# Mutating a minibinder against bis(5'-adenosyl)-triphosphatase

The target is bis(5'-adenosyl)-triphosphatase from Amniota.

Target sequence: MSFRFGQHLIKPSVVFLKTELSFALVNRKPVVPGHVLVCPLRPVERFRDLRPDEVADLFQVTQRVGTVVEKHFHGTSLTFSMQDGPEAGQTVKHVHVHVLPRKAGDFHRNDSIYEKLQKHDKEEEDSPVSWRSEEEMAEEAAALRVYFQ

Starting binder: SARERRRLRRLLRRLERLQRRLMKAFSKILDKGDFESEEDEDRFFDAAAAILRRVNRAINRVERALR

Here is the predicted structure of the unmutated complex.
Amino acid sequence: MSFRFGQHLIKPSVVFLKTELSFALVNRKPVVPGHVLVCPLRPVERFRDLRPDEVADLFQVTQRVGTVVEKHFHGTSLTFSMQDGPEAGQTVKHVHVHVLPRKAGDFHRNDSIYEKLQKHDKEEEDSPVSWRSEEEMAEEAAALRVYFQ
Amino acid sequence: SARERRRLRRLLRRLERLQRRLMKAFSKILDKGDFESEEDEDRFFDAAAAILRRVNRAINRVERALR
């Protein structure tokens, strides 16, 4: 069993929710604790090319995932972000919604969250030292799965 | 140059075809799941992911050269 995020293979061990049209996965380099992704299963590059049922499922899953990560990571707000197209900072050519649980004071350095999201998928520029281990990712996914049983 | 850009465009299409074929083949093998152990499956997955990363890096280099 495998999942696809753009041209990357994703292990089931880091996926914590799958529906008929969407899936959610933990990040190897989260911007804040609890930063996760929600993707359609079909690797469509642009949001406008999703079918209406895919749009509906994506955002229903996004809502469910947001509620869970806000609770699990003790956030008090949520950021949802989609970068659609290269000028908006899309680096992986697959529709995905970033879900970030937020707390007071987590970003005091102006509005840099957008810049950090643009760097999120730049694997060629980053040292692997800053990435979470597969084991840490799998443990987080397992903990999150409990909320969807 | 226009000649070099055409050569790079052809290379890009070849790399993109390779990428699609590899993804399809690796996904089919992983979805069947005919591995003797979880360790064998993980080893295959890791090797496949590494190959796909190398191809993706090559594609990105060619795309940057075309800009």

All structures and outcomes here are computed rather than measured, and real binding may differ.

Round 1. Q: What do D46E, L52S and R53H do to the binder's affinity for the target? A: They lower predicted affinity sharply. On the binder's second helix, D46 forms a salt bridge with target K11 and L52 rests against target L9, while R53 has no lasting contact. The variant cannot be placed with confidence. Losing leucine's hydrophobic surface is a plausible cause, but the three effects cannot be separated.

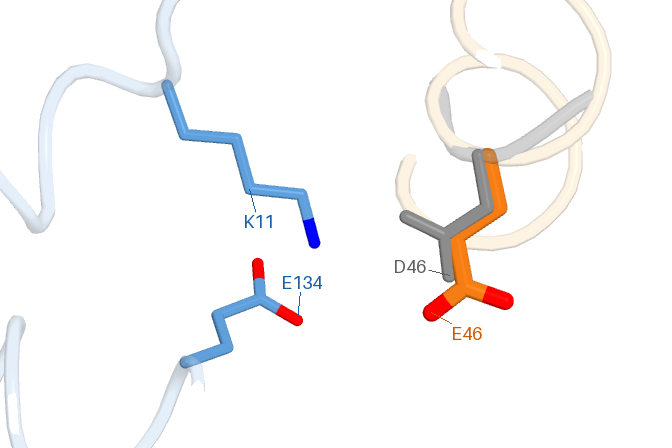
D46E near target K11 and E134, with the old side chain gray, the new one orange and target residues blue. Throughout, dashed lines are the polar contacts of just the one model drawn; a bond that most other predictions lack is treated as absent in the text.

Round 2. Q: If M23W went into the binder, would the complex be more or less stable? A: Less stable, the model predicts. M23, on the first helix, lies against target R4, Q7, H8 and L9. Tryptophan reaches the same residues, so the contacts do not explain the loss, though its rigid bulk may fit less comfortably.

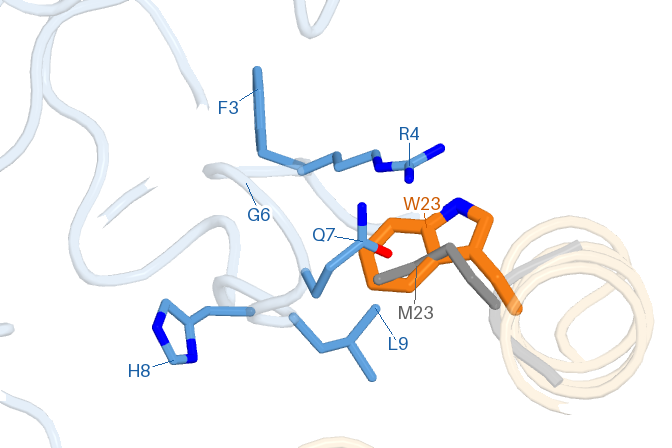
M23W among target R4, Q7, H8 and L9.

Round 3. Q: Can F26N be regarded as beneficial for engaging the target? A: No, it is predicted to be detrimental. The binder's F26, on the first helix, covers target L9, which the small, polar asparagine only grazes. Binder N56 gains a hydrogen bond to the backbone of target Q7, apparently too little to replace that hydrophobic contact.

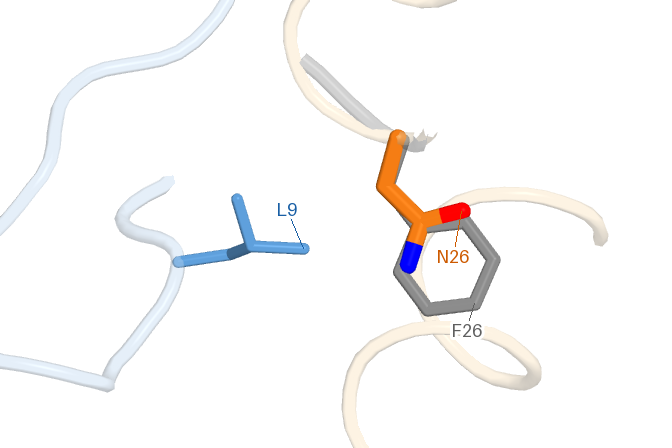
F26N beside target L9.

Round 4. Q: Does the S27D, F45L variant outperform the working design? A: No, it is predicted to bind far worse. Binder S27 brushes target S2 and L9, while F45, on the second helix, spans target L9, I10 and K11. The variant has no reliable placement. Either a charge near L9 or the loss of the aromatic ring could be responsible.

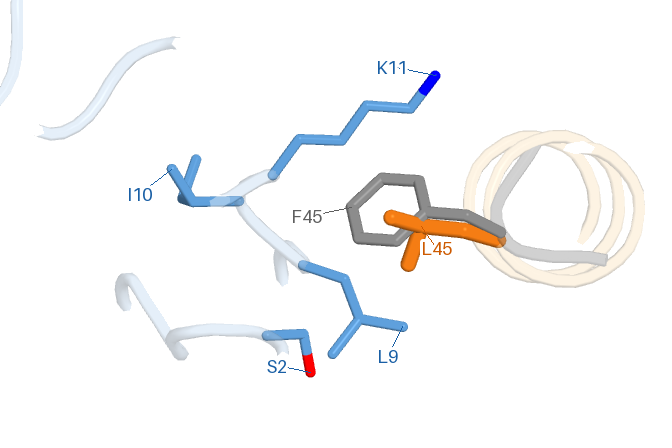
F45L with target S2, L9, I10 and K11.

Round 5. Q: Would M23L, F26K and F45L make a stronger or weaker binder? A: A much weaker one, by prediction. All three original side chains touch target L9, and the model finds no convincing complex once they change. Removing two rings and adding a charge probably disrupts this hydrophobic cluster, though no single mutation can be blamed.

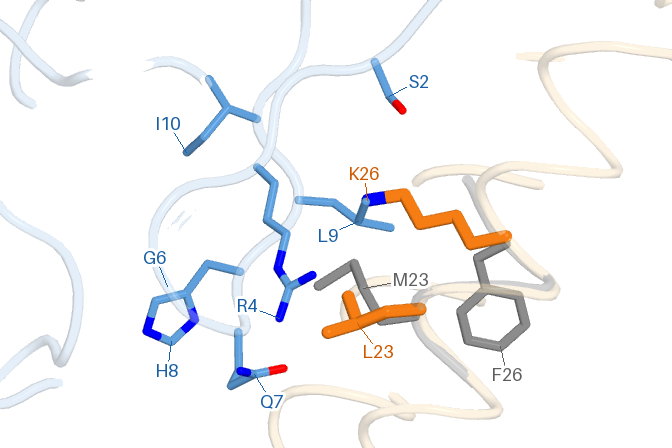
M23L and F26K, laid onto the earlier design's pose, near target R4, Q7, H8 and L9.

Round 6. Q: What does A49N do to affinity? A: It raises predicted affinity. Binder A49, on the second helix, hardly reaches target L9. Asparagine both sits against that residue and hydrogen-bonds to its backbone, suggesting that the amide satisfies an exposed polar group on the target's strand. Meanwhile, binder F45 gains contact with target S2, and binder M23 loses target H8. A49N joins the working design.

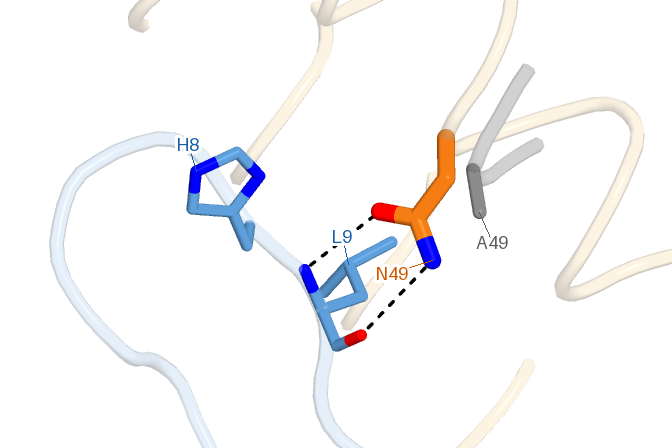
A49N beside target H8 and L9.

Round 7. Q: With A48S, would the complex be more or less stable? A: About equally stable in the model. Alanine and serine at this binder position both just skim target L9, so the added hydroxyl seems to matter little. The working design keeps A48.

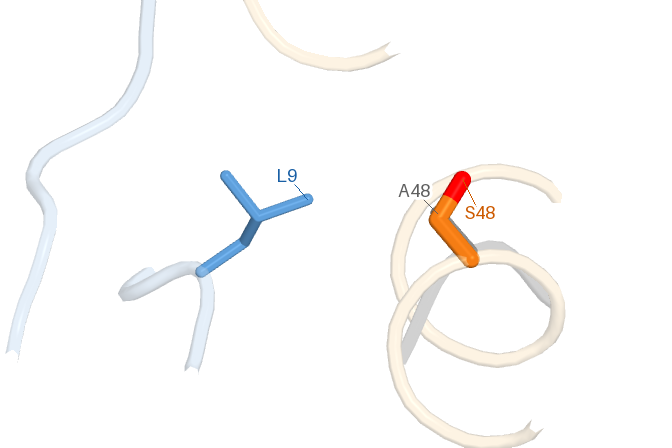
A48S near target L9.

Round 8. Q: Are D31G and F45G beneficial for engaging the target? A: No, they are predicted to be highly detrimental. Binder D31 now only brushes target M1 and S2, but F45 contacts target S2, L9, I10 and K11. No dependable pose remains. Deleting the ring is the likelier cause, although glycines can also destabilize helices.

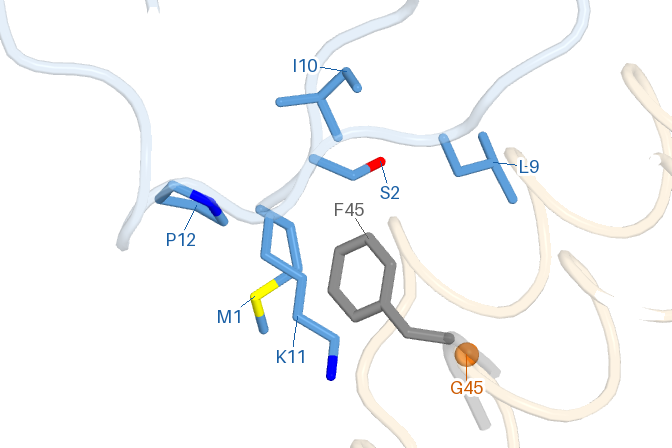
F45G with target S2, L9, I10 and K11.

Round 9. Q: Does the N49Q variant outperform the working design? A: No, it is expected to bind less well. Glutamine keeps the hydrogen bond to the backbone of target L9 but loses the snug contact with that residue. Binder M23 regains target H8, while binder R53 comes near the like-charged target R28. The shorter amide appears to fit better, so N49 stays.

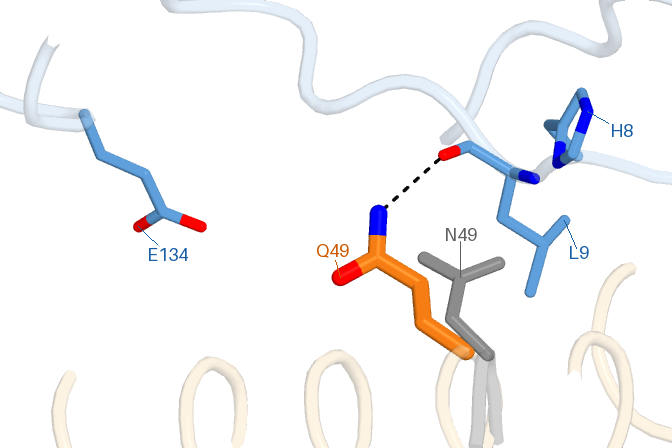
N49Q with target H8, L9 and E134.

Round 10. Q: Would D46Q and L52H make a stronger or weaker binder? A: Far weaker, according to the prediction. Binder D46 pairs with target K11 but also lies near the negative target E134. Glutamine gives up both the attraction and the repulsion, only grazing E134. Histidine at 52 still meets target L9, but is more polar than leucine. Either mutation could be costly.

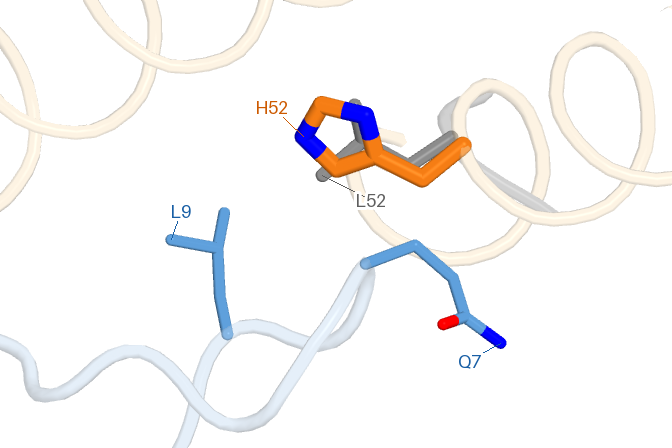
L52H beside target Q7 and L9.

Round 11. Q: What do E4R and M23I do to affinity? A: They raise it in the model. Binder position 4, early in the first helix, has no stable target contact with either side chain. M23 touches target R4, Q7 and L9, whereas isoleucine keeps only R4, and binder L30 also loses target L9. These contacts do not explain the gain, and neither mutation can take sole credit. Both enter the working design.

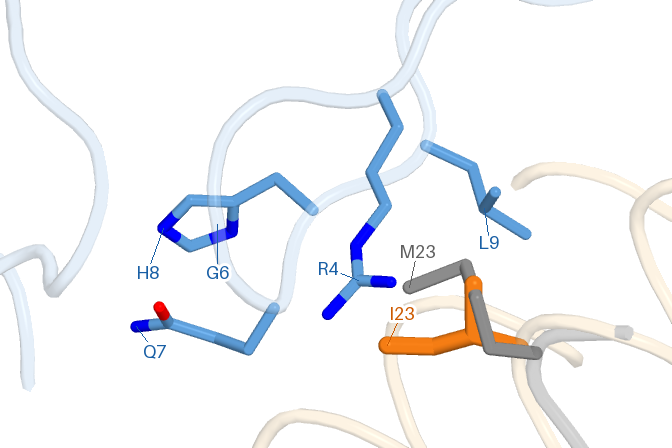
M23I among target R4, Q7, H8 and L9.

Round 12. Q: With R9E and K28A, would the complex be more or less stable? A: Predicted stability is about the same. Neither of these first-helix binder positions engages the target before or after, which probably explains why the charge changes pass unnoticed. Neither mutation is kept.

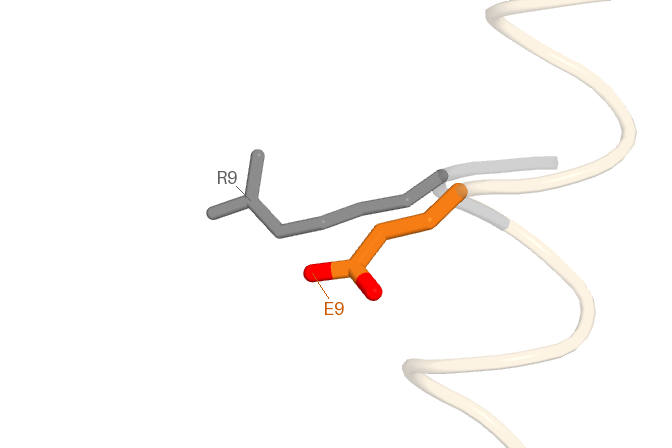
R9E, with no target residue close enough to be drawn.

Round 13. Q: Are R57G and E63D beneficial for engaging the target? A: No, the model finds them detrimental. Late in the binder's second helix, R57 lightly touches target D126 and E63 forms a salt bridge with target K93. Both contacts disappear. Aspartate may be too short to reach the lysine, and glycine may loosen the helix.

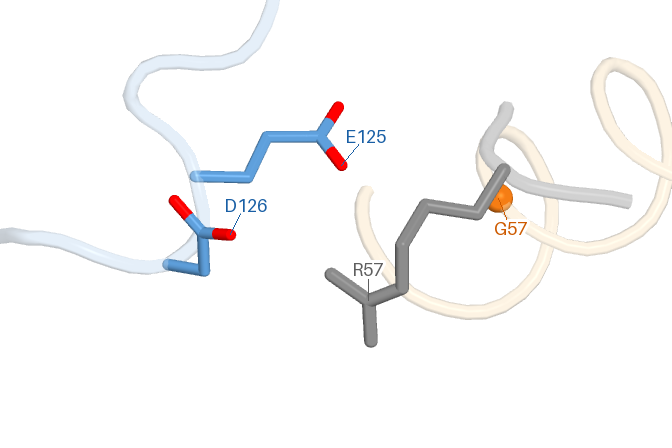
R57G near target E125 and D126.

Round 14. Q: Does the I23A, S27T variant outperform the working design? A: No, its predicted binding is weaker. Alanine still touches target R4, and threonine skims target S2 and L9 as serine does. Binder E16 even gains a salt bridge with target K93, and binder D31 a hydrogen bond to target S2. The contacts leave the loss unexplained, though alanine may bury too little surface.

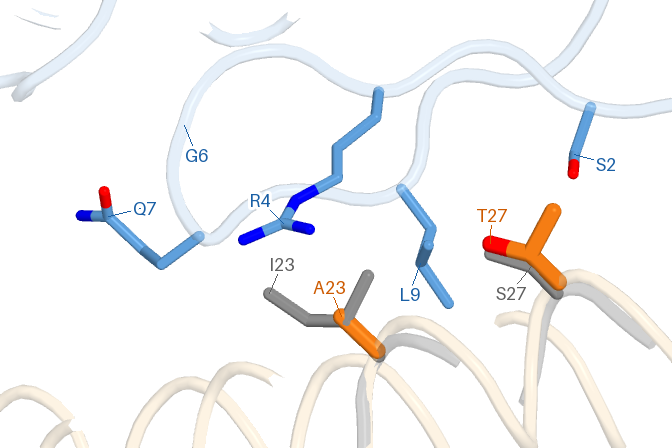
I23A and S27T near target S2, R4, Q7 and L9.

Round 15. Q: Would D42H make a stronger or weaker binder? A: Neither, as predicted binding is comparable. Binder D42, on the second helix, forms a salt bridge with target K11, and histidine leans against that lysine instead. The new contact may offset the lost charge pair, or the pair may contribute little. D42 stays.

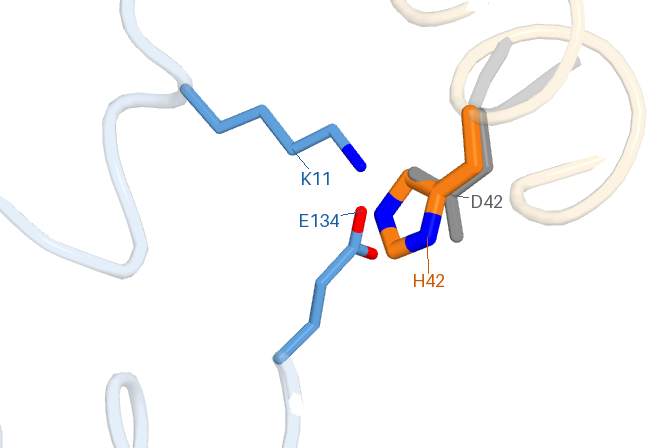
D42H with target K11 and E134.

Round 16. Q: What does L52Y do to affinity? A: It greatly lowers predicted affinity. Binder L52 nestles against target L9, and with tyrosine there the complex cannot be modelled confidently. Together with the serine and histidine variants, this lone mutation suggests that the site needs leucine's compact, nonpolar shape.

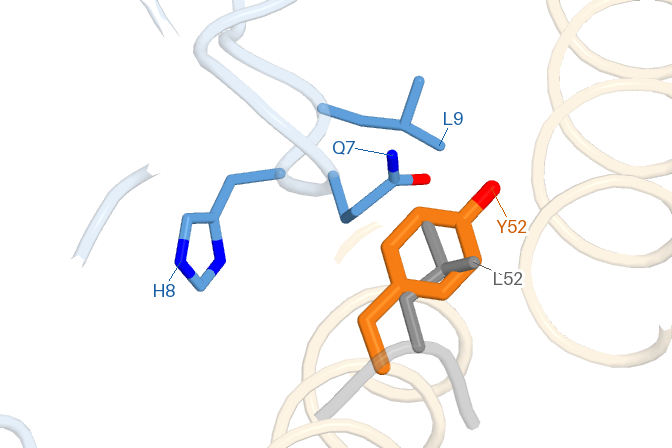
L52Y near target Q7, H8 and L9.

Round 17. Q: With L18Y, R20E and F45Y, would the complex be more or less stable? A: More stable, the model predicts. Binder position 18 stays off the interface. R20, on the first helix, has no steady partner, but glutamate forms a salt bridge with target R4. Tyrosine at 45 keeps target L9, I10 and K11 while losing S2. Elsewhere, binder E16 pairs with target K93, D31 hydrogen-bonds to target S2, and L30 regains target L9 but loses its backbone hydrogen bond with target M1. The charge reversal is an appealing explanation, though it is not tested alone. All three mutations join the working design.

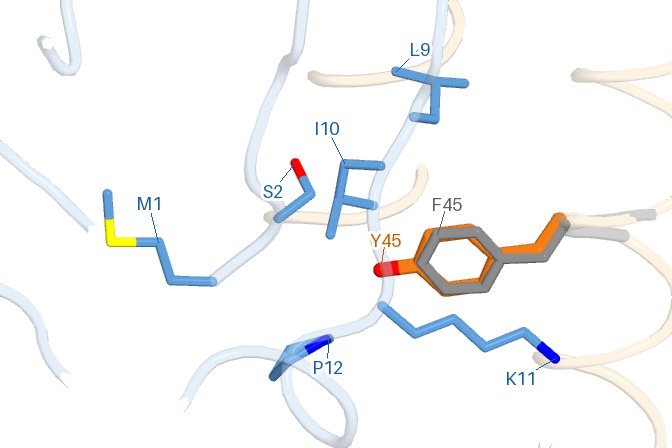
F45Y with target S2, L9, I10 and K11.

Round 18. Q: Are L30N, D42M and A48M beneficial for engaging the target? A: No, they are predicted to do considerable harm. Binder L30 lies against target S2 and L9, which asparagine scarcely reaches. M42 trades the salt bridge with target K11 for simple contact, M48 presses against target L9, and binder E16 loses target K93. Since position 42 tolerates histidine, lost hydrophobic contact at 30 or crowding at 48 seems the likelier cause.

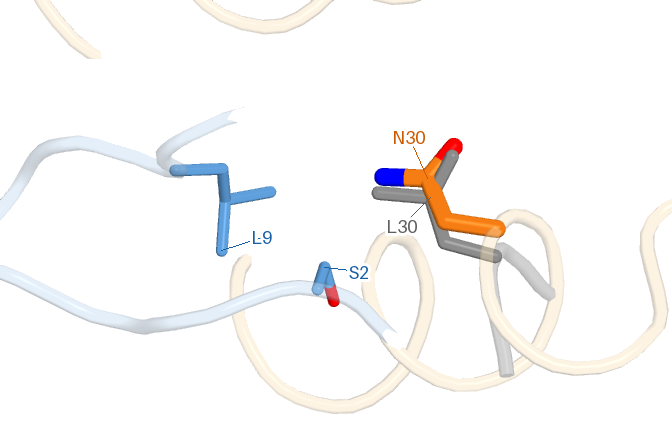
L30N beside target S2 and L9.

The best design is the one from round 17, carrying E4R, L18Y, R20E, M23I, F45Y and A49N. It has a confidently modelled interface and is predicted to bind far better than the starting binder.

Final binder: SARRRRRLRRLLRRLERYQERLIKAFSKILDKGDFESEEDEDRFYDAANAILRRVNRAINRVERALR

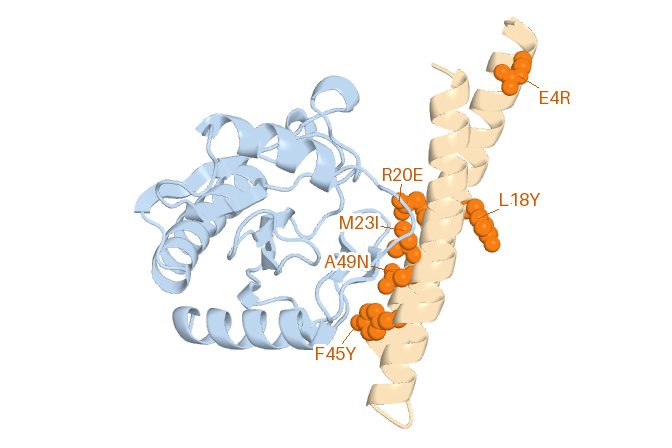
The final complex, with the target pale blue, the binder pale orange and side chains that differ from the start as orange spheres.

The predictions favor a binder that surrounds target L9 with hydrophobic side chains: phenylalanine at binder position 26, leucines at 30 and 52, and an aromatic ring at 45 that also spans target I10 and K11. They favor asparagine at 49, which both touches target L9 and hydrogen-bonds to its backbone. Position 23, against target R4 and Q7, seems to suit a medium-sized hydrophobic residue such as isoleucine.

Around this core, the favored design sets acidic residues against the target's positive charges: E20 with R4, E16 and E63 with K93, and D42 with K11, although that last pair is replaceable. Binder D31 and N56 add hydrogen bonds to target S2 and E123. The predictions argue against tryptophan at 23, asparagine at 26, glutamine at 49 and tyrosine at 52. Less certainly, since these changes come in combinations, they also discourage losing the ring at 45, putting polar residues at 30 or 52, and adding glycines to the helices.